User: The target is a death-on-curing family toxin from a type II toxin-antitoxin system of Actinomycetes, and the binder is a nanobody.

Target sequence: MTPNVLIMINSVVLGGSAEIRDAGLLAAAATRPDAVLAGQDAYPTIEQKAAAVLHSVVRTRPFVRGNKATGWIACRMMLRCHRKRPSLSTAEAYDLIDELVTVDMSVAELVAAMKITDR

Starting nanobody: QLQLQESGPGLVKPSETLSLTCTVSGGSISSILYEWGWIRQPPGKGLEWIGHIIVVGGSNYNPSLENRVTISVDTSKNQFSLKLSSVTAADTAVYYCARDSILHDSASDLDYEYRGQGTLVTVSS

A model of the two together, with the target as the first chain:
């Protein structure tokens, strides 16, 4: 995931120019999937990588608006690129993202809640 | 008014390359919200997923075909294409191009929201 892809997604979400609130938080959200600690990937699976982007965009709010939708679309795109999908209805997805905003949910808990399967 | 139209030769000789183009109208191939795919149906058999491309995400192919398949995009012509090399009689099928939204709750690689009318390609001497 790159900052440019997140910017493009936010632009689509807003139907116009992207609205960056904090460029440092944007860069951090985009690079989180590639984080390495002590020589090991912090997020070794695509499920964890996609959830990490969603988690950062929703919680750190790098955009002025559209953070929930931008984060969800970025997550769905990363999973689709690996032929995977969350097994959630539209309503369940909305509830999960609202929970992510309000509750201290880890990336691991977010992955579990998405019930990701092969397509 | 999205329309997908397959075009290309209906007859291909064994060992040659099958080449098809999908022309997109009523929508843009450059949109990052969509995946662009190819599926096929051999005579008397079910649908088979060939592969897809996501403009910013790259391509994925059916593992049974991946050594012979290339899917590409030509944004200047609003088209995407399929090349399947080293064809045999087993590659005779109706070929469909298709589009799906990355937000569509798709249960399988064959579950596309939009698909073309299909074009028959026969592999024969």
């Amino acid at each position: 995931m790159t900052p440019n892809v997140l910017i493009m997604i936010n632009s689509v979400v807003l139907g116009g120019s992207a609205e960056i609130r904090d460029a440092g938080l944007l860069a951090a959200a985009a690079t989180r999937p590639d984080a390495v600690l002590a020589g090991q990937d912090a997020y070794p699976t695509i499920e964890q990588k996609a959830a990490a982007v969603l988690h950062s965009v929703v919680r750190t709010r790098p955009f002025v608006r559209g953070n929930k939708a931008t984060g969800w679309i970025a997550c769905r795109m990363m999973l689709r690129c690996h032929r995977k999908r969350p097994s959630l209805s539209t309503a369940e997805a909305y509830d999960l993202i609202d929970e992510l905003v309000t509750v201290d949910m880890s990336v691991a808990e977010l992955v579990a809640a998405m019930k990701i399967t092969d397509r | 008014q999205l329309q997908l139209q397959e075009s290309g030769p209906g007859l291909v000789k064994p060992s040659e390359t099958l080449s098809l183009t999908c022309t997109v109208s009523g929508g843009s191939i450059s949109s990052i919200l969509y995946e662009w795919g190819w599926i096929r149906q051999p005579p008397g058999k079910g649908l088979e997923w060939i592969g897809h491309i996501i403009v910013v995400g790259g391509s994925n192919y059916n593992p049974s075909l991946e050594n012979r398949v290339t899917i590409s995009v030509d944004t200047s012509k609003n088209q995407f294409s399929l090349k399947l090399s080293s064809v045999t009689a087993a590659d005779t099928a109706v070929y469909y191009c298709a589009r799906d939204s990355i937000l569509h709750d798709s249960a399988s690689d064959l579950d596309y929201e939009y698909r073309g009318q299909g074009t028959l390609v026969t592999v024969s001497s």

What is the site like?

Advisor: It is mostly helical, with a hydrophobic patch including target Met8, Val12, Ile73, Met77 and Cys81 beside the basic Arg76, Arg80, Arg83, Arg85 and Arg119. The nanobody starts with aliphatic residues against the patch and acidic ones facing arginines. All structures and outcomes here are computed, not measured.

User: Each trial builds on the best design so far, the parent. What does I32L in CDR1 do?

Advisor: It comes out behind in the prediction. Isoleucine rests against target Met8, Ile9, Val12 and Met77, while leucine reaches only Met8 and Ile9. Both are hydrophobic, so the position of the branch probably matters.

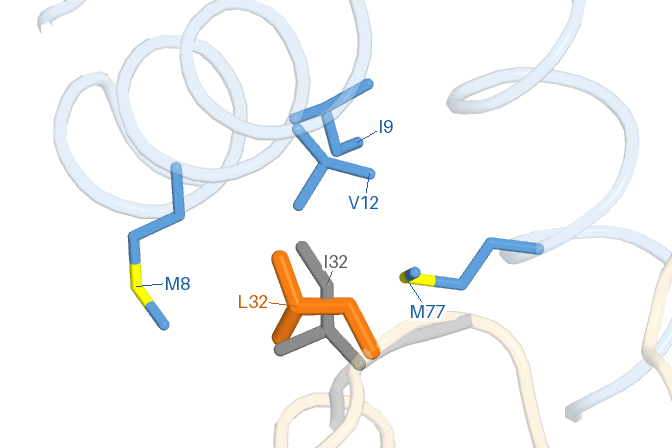
I32L near target Met8, Ile9, Val12 and Met77, with the old side chain gray, the new orange and target residues blue. Each close-up shows one of several predicted models, with close polar atoms joined by dashes; the text counts only contacts that most of the models share.

User: And L103W with S106F, in CDR3?

Advisor: Predicted affinity falls sharply. In the parent, Leu103 touches target Ile73, and Ser106 hydrogen-bonds to target Arg85 and Arg119. The mutant cannot be placed reliably; the aromatic rings may crowd the loop.

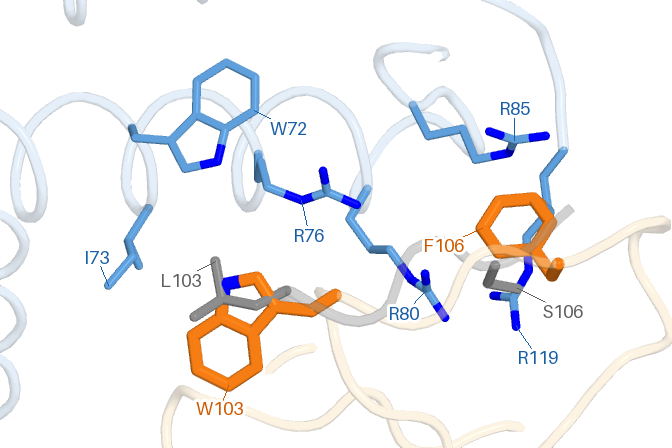
L103W and S106F, with target Ile73, Arg85 and Arg119.

User: What about N60I in CDR2, plus D100Y and I102L in CDR3?

Advisor: The set is predicted to be strongly deleterious. The parent's Asn60 bonds to the backbone of target Cys81, its Asp100 pairs with target Arg80, and its Ile102 lies against target Met77 and Arg80. No dependable mutant complex emerges. Losing the salt bridge is one plausible cause.

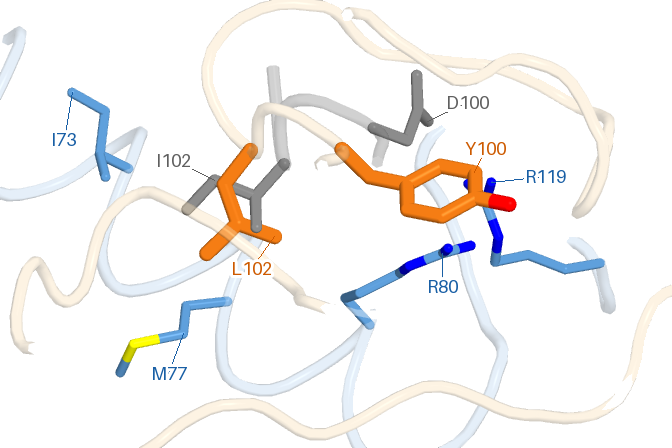
I102L and D100Y, with target Met77, Arg80 and Arg119.

User: How do E35H in CDR1 and I102F fare?

Advisor: They come out far behind in the prediction. Histidine lacks the negative charge that Glu35 offers target Arg80 and Arg119, and phenylalanine may be too bulky beside target Met77. The binding geometry is uncertain, so both explanations are tentative.

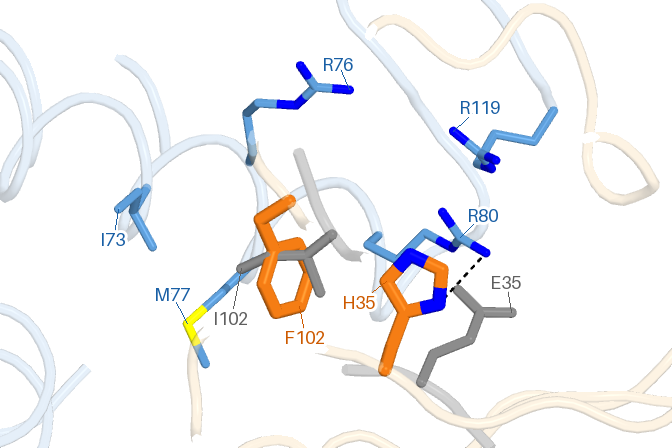
I102F and E35H, with target Met77, Arg80 and Arg119.

User: What of Y61H in CDR2, with S101D and S106I in CDR3?

Advisor: This trial underperforms in silico. Position 61 loses a marginal contact with target Arg83, while 101 keeps its backbone bond to target Arg80. Ile106 retains the backbone bond to target Arg85 but, lacking a hydroxyl, drops the hydrogen bond to target Arg119, a possible cause.

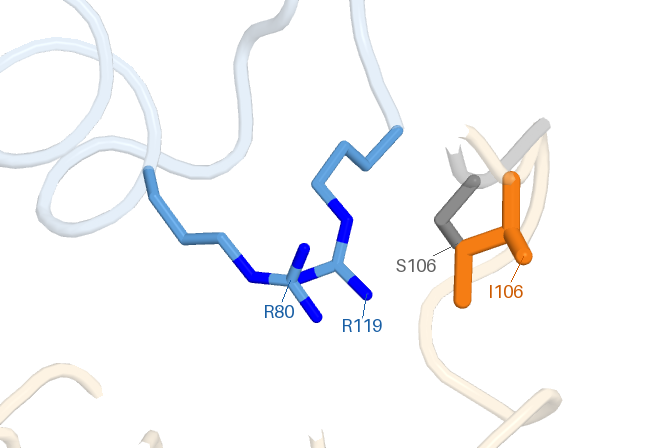
S106I, with target Arg80 and Arg119.

User: And L103K alone?

Advisor: It is predicted to be roughly neutral, so the starting design remains the parent. Lysine still leans on target Ile73, its hydrocarbon stem perhaps standing in for leucine. Elsewhere, binder Ile102 gains contact with target Arg76, while binder Ile32 loses target Ile9.

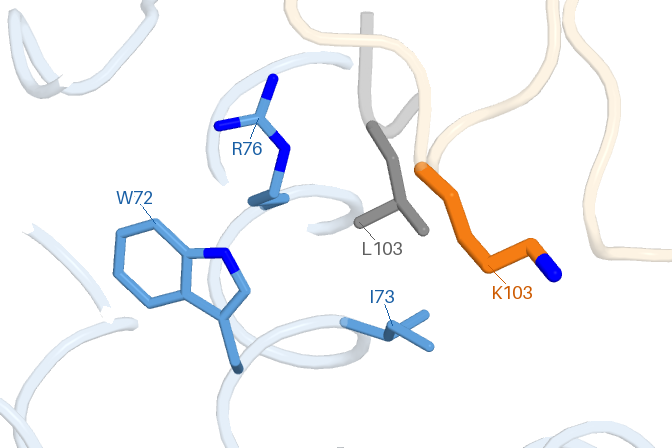
L103K, with target Trp72, Ile73 and Arg76.

User: What happens with I102L, S106F and S108D, all in CDR3?

Advisor: Predicted affinity falls. Leu102 keeps isoleucine's partners, and position 108 loses a faint contact with target Arg119. Phe106 meets target Leu88 and forms a backbone bond to Arg119, but none to Arg85. Binder Asp105 also leaves target Arg85 for Arg76, so a rearranged loop may contribute.

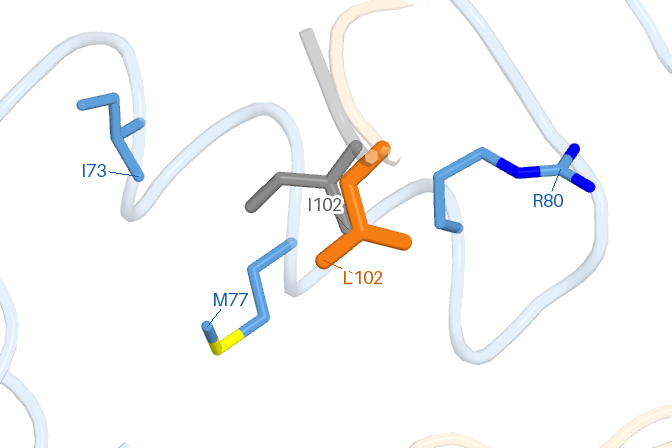
I102L, with target Ile73, Met77 and Arg80.

User: How about G57L in CDR2 with H104R in CDR3?

Advisor: The pair comes out ahead in the prediction and is carried forward. Glycine only grazes target Cys81, whereas leucine covers Met77, Met78 and Cys81. Binder His52 now touches that cysteine too and bonds to its backbone. Position 104 keeps its backbone bond to target Arg80 but loses that to Arg76. The added hydrophobic cover may help, though neither mutation is tested alone.

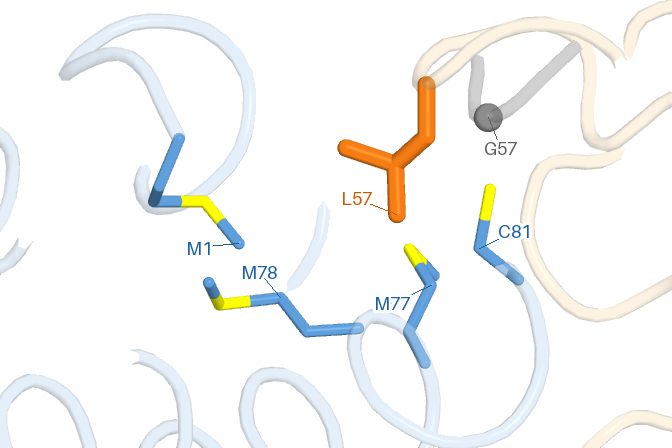
G57L, with target Met77, Met78 and Cys81.

User: On that parent, what do I32L and D100W do?

Advisor: They underperform badly in silico, with no trustworthy bound arrangement. The parent's Ile32 sits against target Met8, Ile9 and Val12, and its Asp100 pairs with target Arg80. I32L is already unfavorable alone, and removing the charge probably adds to the cost.

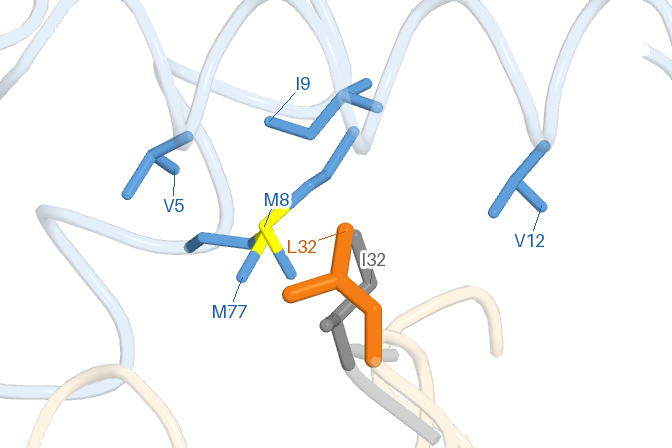
I32L, with target Met8, Ile9 and Val12.

User: And L57V and N60Y, with D109E in CDR3?

Advisor: Predicted affinity drops steeply. The mutations alter Leu57's hydrophobic cover, Asn60's hydrogen-bonding group at target Cys81, and the reach of Asp109 toward target Arg83 and Arg119. The mutant's placement is too uncertain to single out a cause.

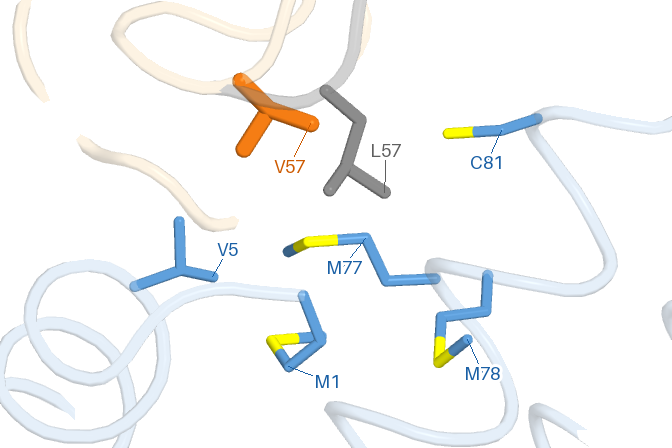
L57V, with target Met77, Met78 and Cys81.

User: What about L33V in CDR1 and V56I in CDR2?

Advisor: Together they are predicted to be strongly deleterious. The shorter Val33 nearly loses target Val12, while Ile56 keeps target Val5, Met8 and Met77. Binder Leu57 gains target Val5, but binder His52 leaves target Cys81 and binder Ile102 loses a backbone bond to target Arg80. Small shape changes seem to spread across the interface.

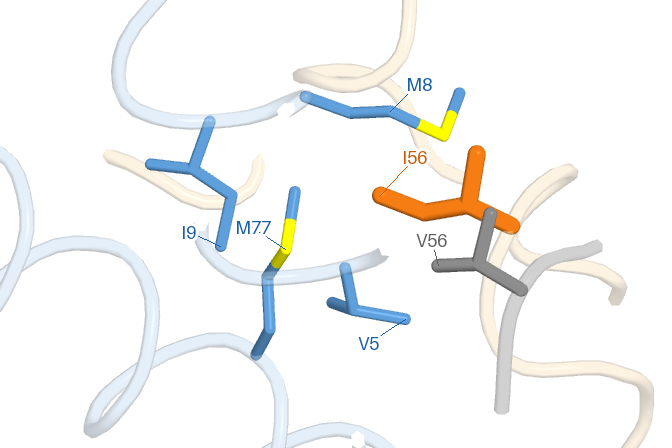
V56I, with target Val5, Met8 and Met77.

User: How do S31W in CDR1, V55I in CDR2 and S101D fare?

Advisor: They outperform the parent in silico, and all are kept. Trp31 reaches target Val12, where serine has no steady contact, and binder Leu33 shifts from target Val12 to Met77. Position 55 stays off the target, Asp101 loses the backbone bond to target Arg80, and Asn60 loses its bond to target Cys81. Wider hydrophobic coverage may outweigh those losses, but no mutation is isolated.

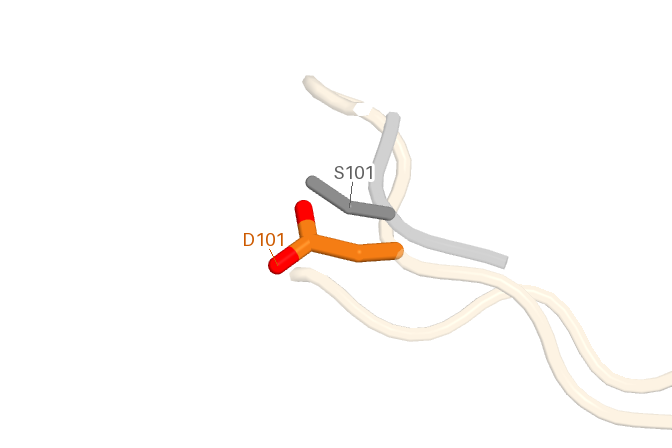
S101D, with no target residue near enough to draw.

User: What do L33Y and N60W do?

Advisor: They come out far behind in the prediction. Tyr33 keeps target Met77 and adds Val12 and Ile73, while Trp60 settles against target Cys81 and His82, which asparagine only brushes. These added contacts do not explain the loss.

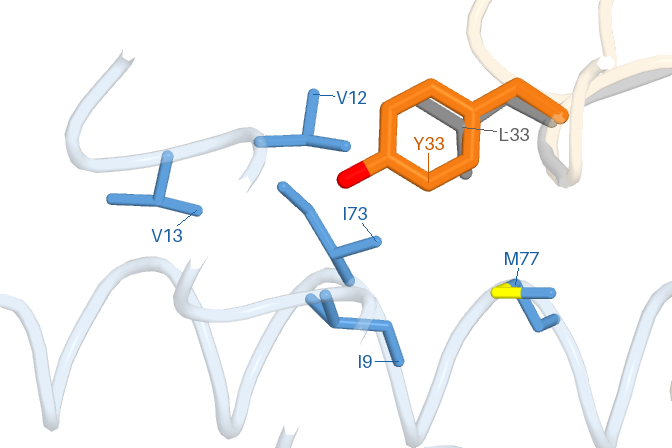
L33Y, with target Val12, Ile73 and Met77.

User: And L103V?

Advisor: It is predicted to be deleterious. Leucine lies against target Ile73 and Arg76, whereas valine makes only a backbone bond to Arg76. Although binder Asn60 regains its bond to target Cys81, valine is probably too short here.

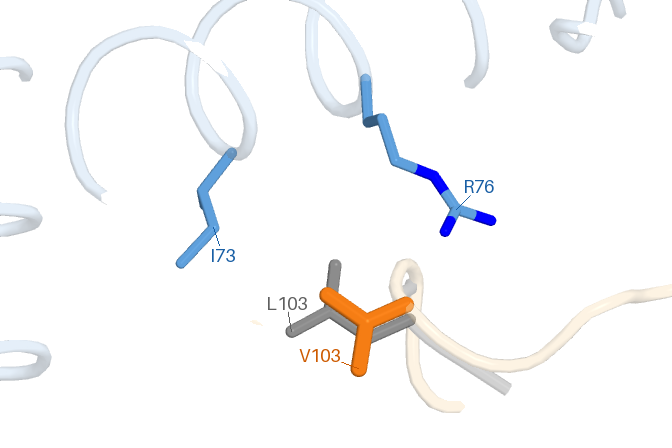
L103V, with target Ile73 and Arg76.

User: What does I102L do by itself?

Advisor: Predicted affinity falls sharply. Either isomer touches target Met77 and Arg80 and makes a backbone bond to Arg80. Binder Leu103 loses its packing against target Arg76, while binder Asn60 bonds again to target Cys81. The contacts hardly explain so large an effect; isoleucine's branching may help shape the loop.

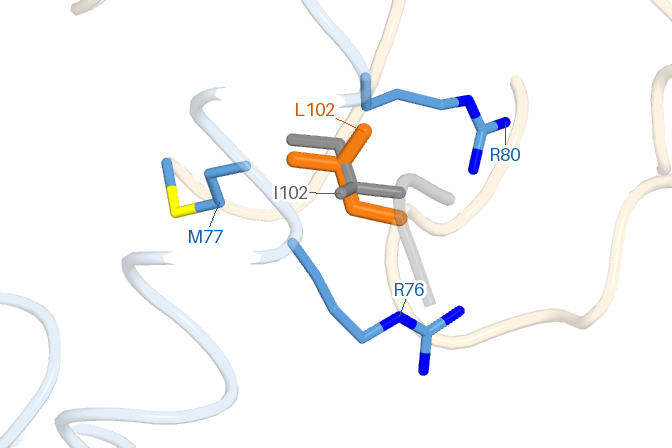
I102L, with target Arg76, Met77 and Arg80.

User: How about A107K in CDR3?

Advisor: Predicted affinity rises, and this becomes the parent. Alanine has no stable contact, whereas lysine lies against target Arg85 despite their like charges. Binder Asp100 takes over from Asp109 in pairing with target Arg119, and binder Ile102 gains a backbone bond to target Arg76. The packing and these adjustments may outweigh the repulsion.

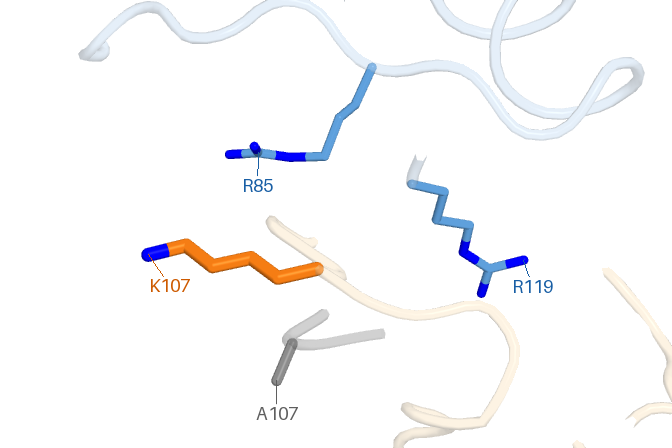
A107K, with target Arg85 and Arg119.

User: And I54Y in CDR2 with Y112D in CDR3?

Advisor: The pair underperforms by a wide margin in silico. Tyr54 keeps target Cys81 but trades Arg80 for Met77, and position 112 loses a glancing contact with target Arg119. Poorer packing around target Arg80 may contribute, though the mutations' effects cannot be separated.

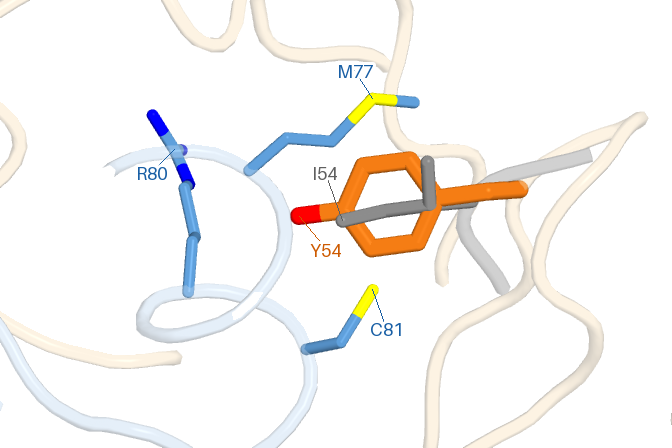
I54Y, with target Met77, Arg80 and Cys81.

User: Which design is best overall?

Advisor: The one carrying S31W, V55I, G57L, S101D, H104R and A107K. It comes out far ahead of the start in the prediction, with a confidently modelled interface.

Final nanobody: QLQLQESGPGLVKPSETLSLTCTVSGGSISWILYEWGWIRQPPGKGLEWIGHIIIVLGSNYNPSLENRVTISVDTSKNQFSLKLSSVTAADTAVYYCARDDILRDSKSDLDYEYRGQGTLVTVSS

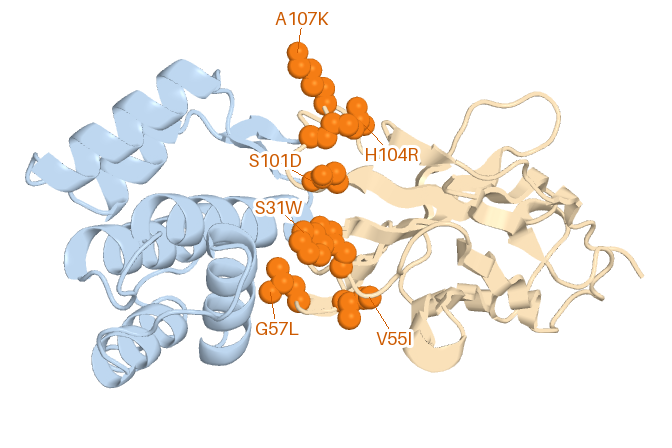
The final complex, with the target pale blue, the binder pale orange and side chains that differ from the start as orange spheres.

User: So what does this target want from a binder?

Advisor: The predictions favor closely fitting hydrophobic side chains over the target's helices: binder Trp31, Ile32, Leu33, Ile54, Val56, Leu57, Ile102 and Leu103. Isoleucine is preferred to leucine at 32 and especially 102, while 103 seems to need reach, tolerating lysine better than valine.

They also favor keeping binder Glu35, Asp100, Asp105 and Asp109 against the target's arginines, binder His52 and Asn60 bonded to the backbone of target Cys81, and binder Ser106 bonded to target Arg119. Even this basic surface accepts a lysine at binder position 107.

The predictions argue against shortening side chains on the hydrophobic patch, removing those acids, or putting aromatic rings at binder positions 33, 54, 60, 100, 102, 103 and 106, though most of that evidence comes from combined mutations.